A threonine, offering both a hydroxyl for hydrogen bonds and a methyl group for packing, sits on a strand of the site we are examining on a bacterial zinc finger protein. Around it lie other strands, loops and helices, and our candidate partner is a 65-residue minibinder.

The target sequence: MAVELKEMVCITCPLGCRLELEIENGDIKAVYHHSCKRGIEYARQEYYDPRRMVTATASIEHGVMKRIPVRTSEPIPIKHINALLNAIYRLQLEAPLQIGTPVIRNFAGTGIDVITTRNLETIEEGC

The starting binder: SDEEKEIVIELVKEIAKHNPGAADPFKFVPPEDKELFKKYPKEGLKVLDEMDSDDHKKAFLELVS

Co-folded model of the target and the binder:
Amino acid sequence: MAVELKEMVCITCPLGCRLELEIENGDIKAVYHHSCKRGIEYARQEYYDPRRMVTATASIEHGVMKRIPVRTSEPIPIKHINALLNAIYRLQLEAPLQIGTPVIRNFAGTGIDVITTRNLETIEEGC
Amino acid sequence: SDEEKEIVIELVKEIAKHNPGAADPFKFVPPEDKELFKKYPKEGLKVLDEMDSDDHKKAFLELVS
């Protein structure tokens, strides 16, 4: 089987080490150019279970605007992102909402919520 | 509107803050939010200038163009 090399930047410390991962049969065989053991742990986490913060807008009724910004409460596994974005797209929220309100709880059993990132007030008629 | 501008500022800031090592941190932005960035590109760029993130600025400019 061919050995693959992958590159990534370690973000666990200010050095920003440019890591090189030796991959054999889908598994990490070695991690090079790290300055500390945290770099090795970062590489394993990023390779086997990459996660990202997801920020989007959701549809909201009777608000001063039609969309409200939301984000995941913590980084979510990339494999869940498409399903997460579909779930956010299907939301129909109702104004008013306060910042930090969970609009989806424990998405896909991950323990990760989708929360609002701002207040959004209801539209005031006659004003 | 000023509210929409604030949303763009907040979204771009959150995306950049939480994806510092990514060359294209806007990869997972849904189409609806991309349209909002296109509507208010100046506000998004101002945030990225303040964060001194050249890679993120390049990605944002490509997204909004």

Every structure and every effect on binding described here comes from computer modelling, with nothing measured. Each variant carries one or more swaps in the binder and is compared with the parent sequence, the best design up to that point.

## Glu10 and Glu32

What happens if two helical glutamates become methionines, through p.Glu10Met and p.Glu32Met? The model cannot place the starting binder reliably, so neither has known contacts.

The pair is computed to be about neutral, and the parent sequence stays. The placement remains uncertain, leaving no contacts to interpret.

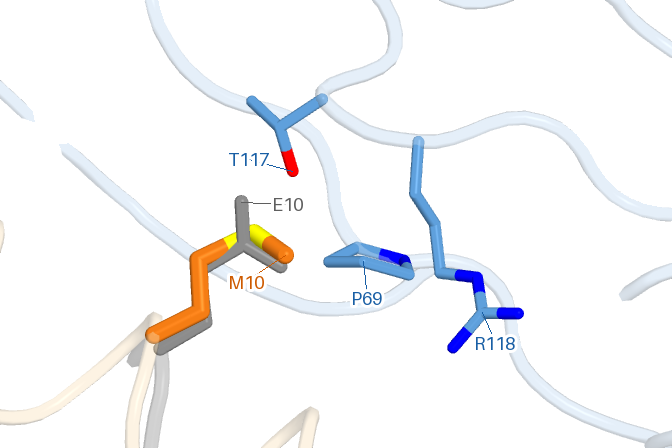
The p.Glu10Met swap near target Pro69, Thr117 and Arg118, with the old side chain gray, the new one orange and target residues blue. Only one of the repeated predictions is pictured each time, with dashes for its possible hydrogen bonds; only those that persist from model to model count as bonds in the text.

## Glu3 and Phe28

How does leucine fare in the first helix and in a loop, with p.Glu3Leu and p.Phe28Leu? Neither original residue has a dependable partner on the target.

This variant is computed to be unfavorable and is dropped. It has no settled position either, so the structure offers no explanation.

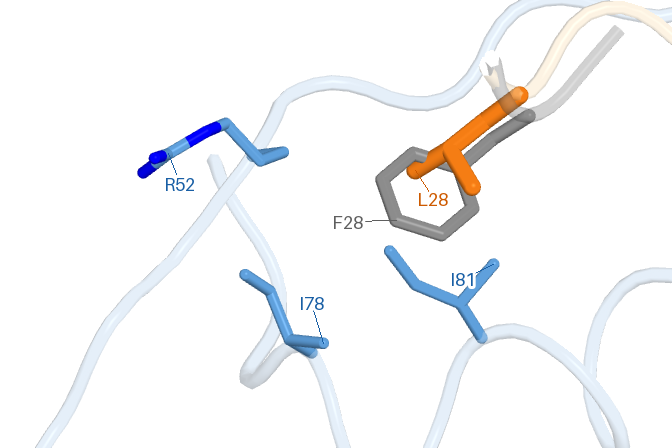
The p.Phe28Leu swap with target Arg52, Ile78 and Ile81.

## Glu10 and Phe28

What about reversing a charge with p.Glu10Lys while removing a ring with p.Phe28Ala? Again, we have no trustworthy contacts for the old residues.

The combination is computed to be unfavorable, so we keep the starting sequence. With the binder still unplaced, we cannot say which swap is responsible.

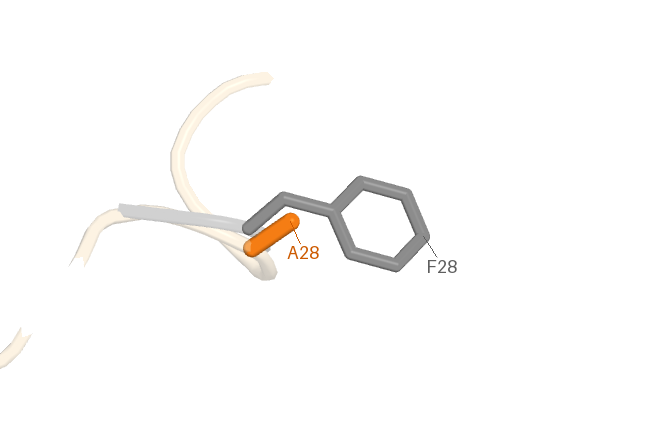
The p.Phe28Ala swap, with the old binder laid onto the new pose and no target residue near enough to draw.

## Ile7 and Phe28

Do the conservative swaps p.Ile7Leu and p.Phe28Tyr make a difference? One reshapes a side chain in the first helix and the other adds a hydroxyl in the loop, both at positions without established contacts.

Together they are computed to be favorable, and the variant becomes the parent sequence. The binder now docks in a defined way, with Leu7 against target Thr57 and Pro69, and Tyr28 against target Arg52, Ile78 and Ile81. These largely nonpolar contacts may anchor it at separate places, though we cannot divide the credit.

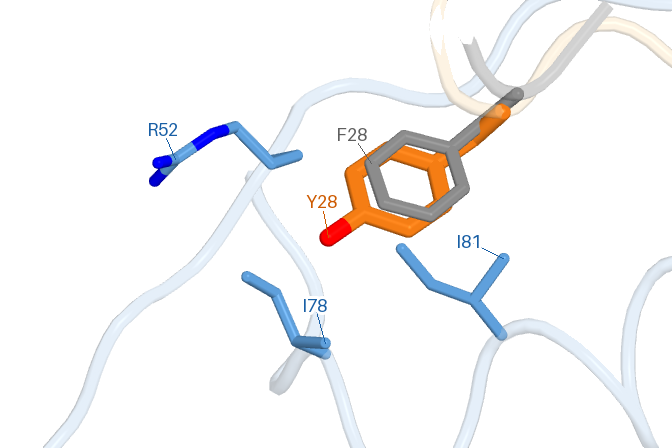
The p.Phe28Tyr swap with target Arg52, Ile78 and Ile81.

## Leu7 and His18

How does the first helix respond to p.Leu7Gln and p.His18Glu? Leu7 lies against target Thr57 and Pro69, while His18 rests on target Met53 and Arg71.

The change is computed to be strongly unfavorable and is discarded. The model loses its grip on the placement. A polar amide may suit the proline surface poorly, and glutamate lacks histidine's flat ring, but either loss could dominate.

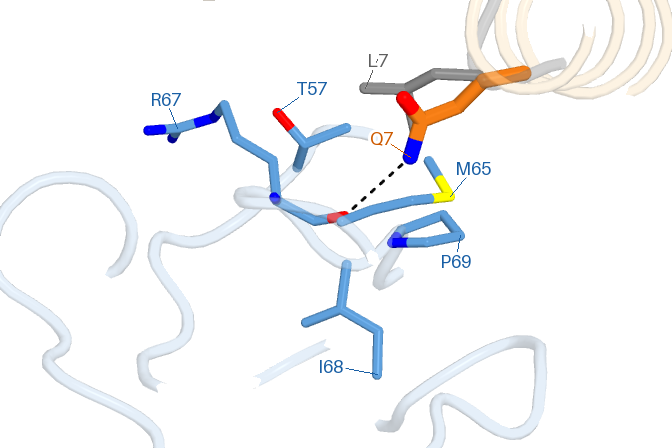
The p.Leu7Gln swap with target Thr57, Met65, Arg67, Ile68 and Pro69.

## Glu3

What does p.Glu3Met do near the start of the first helix? The glutamate touches target Met65.

This swap is computed to be favorable and joins the parent sequence. Met3 meets both Val64 and Met65 of the target, and a flexible, uncharged chain probably suits that greasy loop better than a carboxylate. Leucine appeared here only with another swap in an unplaced binder, so it offers no fair comparison.

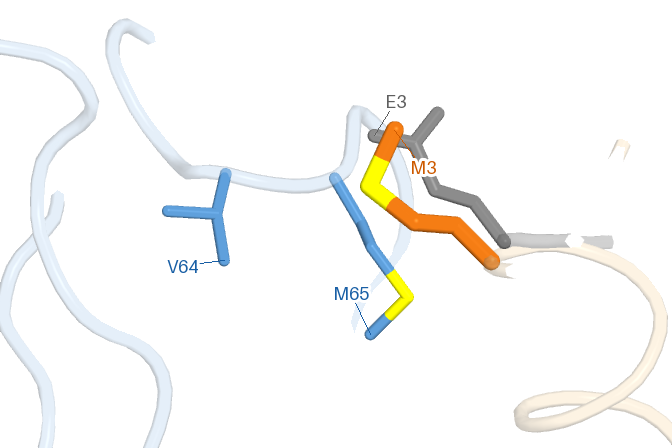
The p.Glu3Met swap with target Val64 and Met65.

## Asp33

Can an amide stand in for an acid, as in p.Asp33Asn? From the second helix, Asp33 nestles against target Thr57 and hydrogen-bonds to both its side chain and its backbone.

The substitution is computed to be unfavorable, and aspartate stays. Asn33 keeps the side-chain bond but loses the backbone bond and the packing. A carboxylate accepts hydrogen bonds through both oxygens, so replacing one with a donor group probably spoils the arrangement.

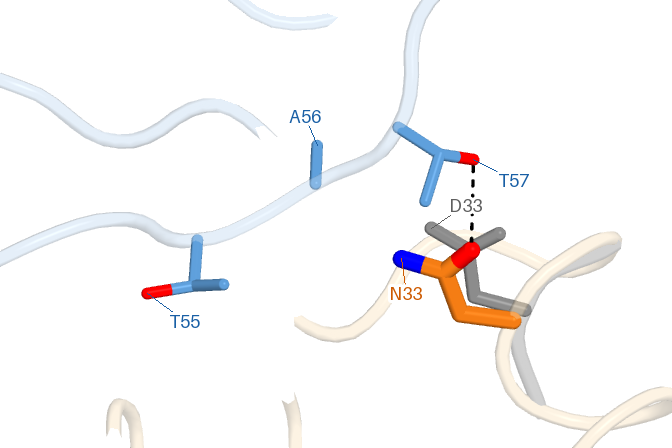
The p.Asp33Asn swap with target Thr55, Ala56 and Thr57.

## Leu11

What follows from putting a ring into the first helix with p.Leu11His? The binder's Leu11 sits against target Thr57.

The result is computed to be highly unfavorable, and we retain leucine. No reliable docking survives. A rigid, polar imidazole probably fits badly where an aliphatic side chain meets the strand.

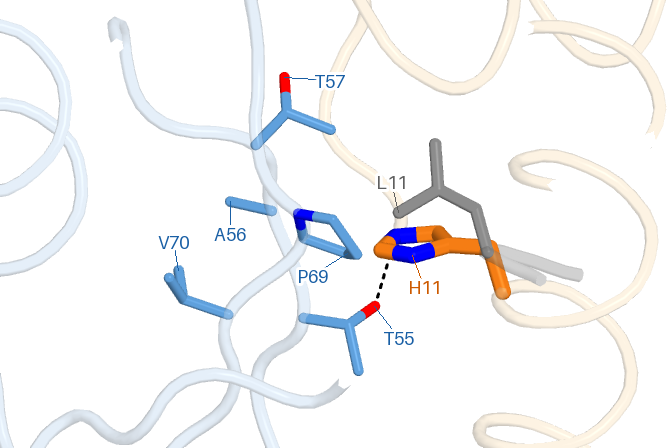
The p.Leu11His swap with target Thr55, Ala56, Thr57, Pro69 and Val70.

## Tyr28 and Asp33

How do p.Tyr28Ile and p.Asp33Glu work together? In this parent's model, Tyr28 contacts target Ile81, and Asp33 packs and hydrogen-bonds at target Thr57.

The pair is computed to be unfavorable and is not kept. Yet Ile28 still touches Ile81, while Glu33 preserves the Thr57 interactions, reaches target Ala56 and hydrogen-bonds to target Tyr89. The contacts do not explain the decline, a reminder that more of them need not mean a better design.

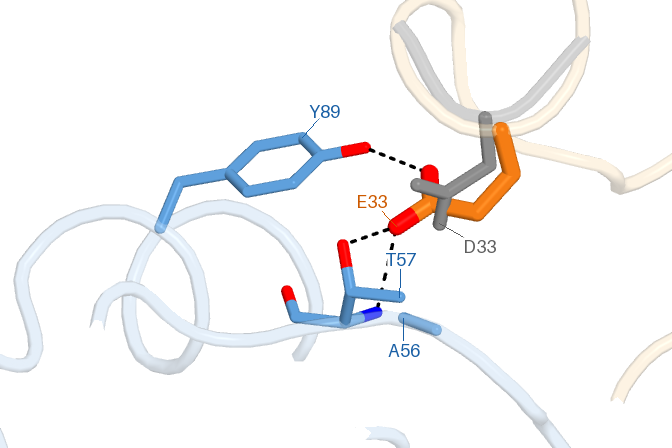
The p.Asp33Glu swap with target Ala56, Thr57 and Tyr89.

## Ala22

What if a binder loop gains a long, positive side chain through p.Ala22Arg? The alanine has no consistent contact with the target.

This variant is computed to be strongly favorable and takes over as the parent sequence. Arg22 forms a salt bridge with target Glu46 and lies along target Ile11 and Arg52. Its reach and charge pairing apparently outweigh any repulsion from the nearby positive charge of Arg52.

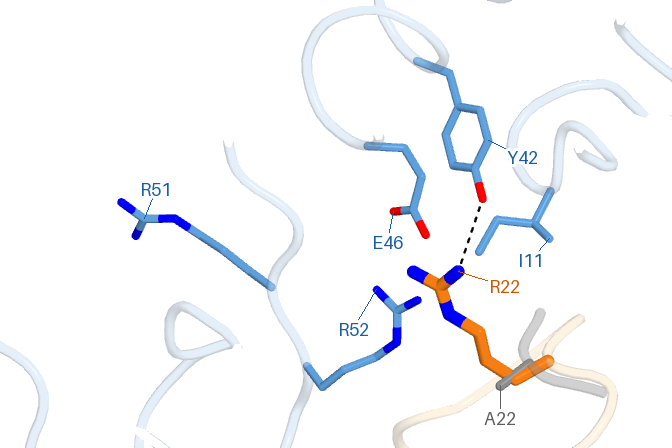
The p.Ala22Arg swap with target Ile11, Tyr42, Glu46, Arg51 and Arg52.

## Leu7 and His18 again

What do p.Leu7Lys and p.His18Phe bring to the first helix? Leu7 now touches target Thr57, Arg67 and Pro69. His18 rests on target Met53 and Arg71 and hydrogen-bonds to the latter.

The outcome is computed to be very unfavorable, leaving the parent sequence unchanged. The binder's position becomes uncertain again. Lysine would bring a positive charge near Arg67, and phenylalanine cannot make histidine's hydrogen bond, so either or both may be responsible.

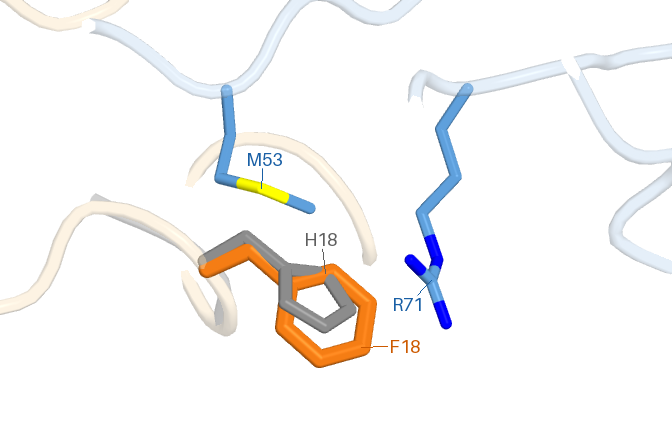
The p.His18Phe swap with target Met53 and Arg71, with the variant laid onto the earlier design's pose.

## Gly21

What happens when the smallest residue becomes the largest, in p.Gly21Trp? This loop glycine only grazes target Ile11.

The swap is computed to be unfavorable, so glycine remains. Trp21 does make fuller contact with Ile11, which leaves the cost unexplained by contacts. Perhaps the loop needs glycine's backbone freedom.

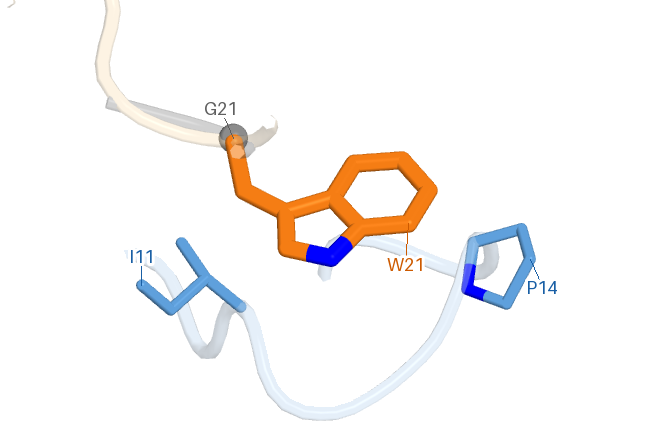
The p.Gly21Trp swap with target Ile11 and Pro14.

## Ile15 and Arg22

Does it matter where the arginine sits, as we see with p.Ile15Arg and p.Arg22Met? Ile15, in the first helix, leans on target Thr55. Arg22 pairs with target Glu46 and touches target Ile11 and Arg52.

This rearrangement is computed to be markedly unfavorable and is set aside. Arg15 keeps the packing and hydrogen-bonds to the side chain and backbone of Thr55, but Met22 finds no lasting partner. Binder Glu14 also loses target Thr117, and Tyr28 loses target Arg52. The new bonds seem unable to offset these losses, although Arg15 may carry its own cost.

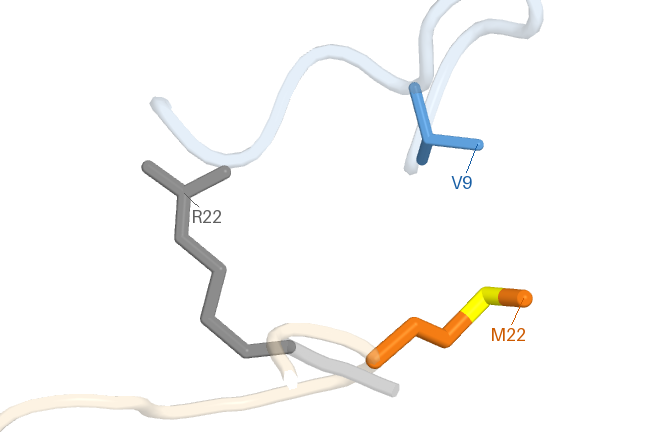
The p.Arg22Met swap with target Val9, with the old binder laid onto the new pose.

## Glu4 and Asp52

Can residues without regular target contacts matter? Here p.Glu4Asp shortens an acid in the first helix, and p.Asp52Gly removes one from a binder loop.

The two are computed to be favorable, and both enter the parent sequence. Neither new residue engages the target, but binder Leu11 gains target Ala56 while Met3 loses target Val64. An indirect effect on the binder's shape is possible, though the contacts give no clear reason.

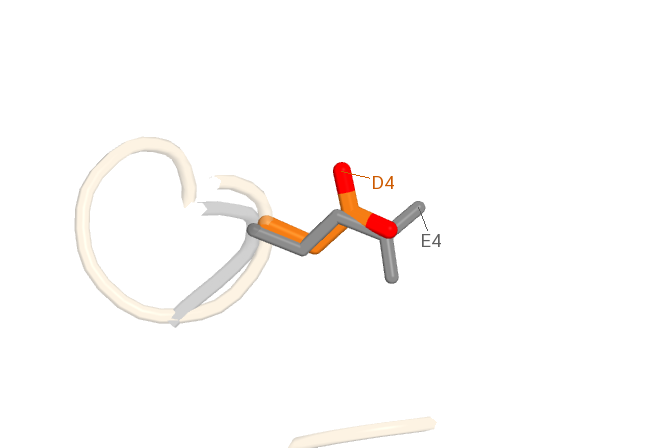
The p.Glu4Asp swap, with no target residue near enough to draw.

## Leu11 and Tyr28

What if one side chain shrinks and another grows, through p.Leu11Ala and p.Tyr28Trp? Leu11 covers target Ala56 and Thr57, while Tyr28 meets target Arg52, Ile78 and Ile81.

The trade is computed to be unfavorable, and we leave it behind. Trp28 keeps the same partners, whereas Ala11 merely brushes target Thr55. Lost packing along the strand is a plausible cause, but tryptophan may contribute too.

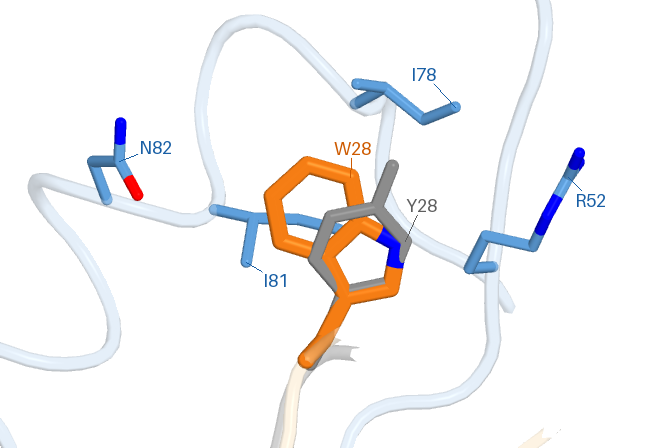
The p.Tyr28Trp swap with target Arg52, Ile78, Ile81 and Asn82.

## Asn19

How does a nonpolar residue do in the loop after the first helix, with p.Asn19Leu? The asparagine makes only glancing contact with target Met53.

Leucine is computed to be unfavorable here and is not adopted. It touches target Arg52, and Met3 regains target Val64, so the contacts do not account for the result. Asparagine often supports turns, and it may do so here.

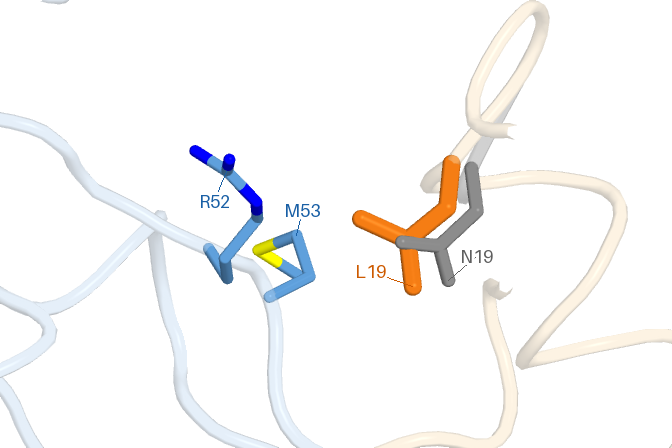
The p.Asn19Leu swap with target Arg52 and Met53.

## Arg22

What does p.Arg22Met do alone? The arginine bridges to target Glu46 and lies against target Ile11 and Arg52.

By itself, the swap is computed to be strongly unfavorable, so arginine stays. Met22 touches only Arg52, and binder Asp33 loses contact with target Ala56. Like alanine, methionine cannot pair with Glu46, which suggests that a long side chain is not enough without the charge.

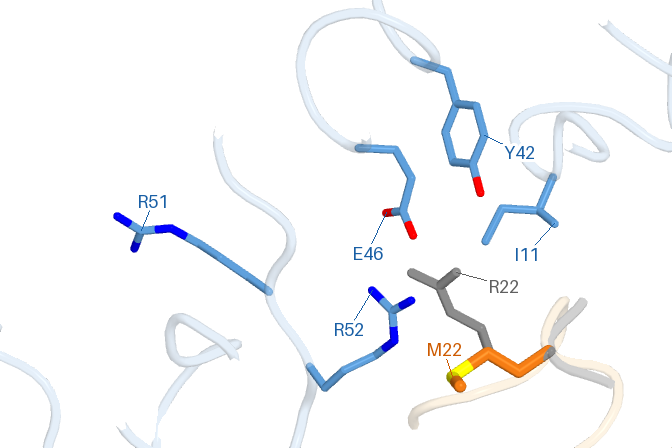
The p.Arg22Met swap with target Ile11, Tyr42, Glu46, Arg51 and Arg52.

## What the target asks of a binder

The best design carries p.Glu3Met, p.Glu4Asp, p.Ile7Leu, p.Ala22Arg, p.Phe28Tyr and p.Asp52Gly. It is computed to be far more favorable than the start, with a confidently modelled interface.

Its sequence: SDMDKELVIELVKEIAKHNPGRADPFKYVPPEDKELFKKYPKEGLKVLDEMGSDDHKKAFLELVS

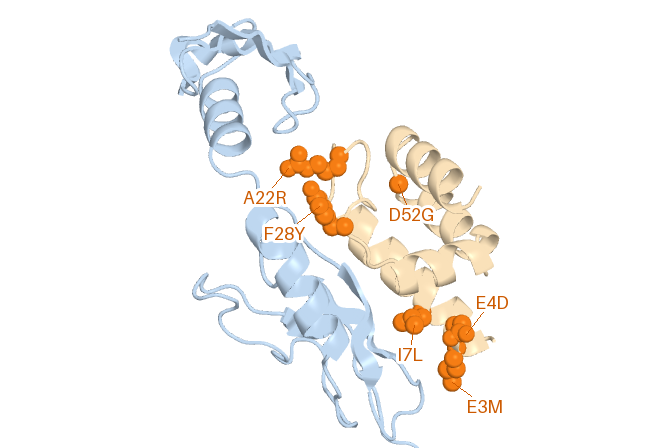
The final complex, with the target pale blue, the binder pale orange and side chains that differ from the start as orange spheres.

The predictions favor a first helix with a nonpolar face: Met3 at target Met65, Leu7 at target Thr57, Met65 and Pro69, Leu11 at target Ala56 and Thr57, and Ile15 at target Thr55. Binder His18 adds a ring and a hydrogen bond at target Arg71. Binder Glu6 and Glu14 form salt bridges with target Arg118 and Arg71, respectively, though neither was varied.

Beyond that helix, the clearest preferences are for Arg22 reaching target Glu46 and for the carboxylate of Asp33 at target Thr57. Tyr28 covers target Arg52, Ile78 and Ile81, binder Pro30 meets target Ala56 and Leu85, and binder Glu32 rests on target Tyr89. The evidence for Leu7, Ile15, His18 and Tyr28 is less direct, because they were changed only in pairs.

The predictions argue against removing the charge at binder position 22 or 33, placing histidine at 11 and, more tentatively, putting polar side chains at 7. They also favor leaving Asn19 and Gly21 alone, since larger nonpolar replacements add contact yet weaken predicted binding.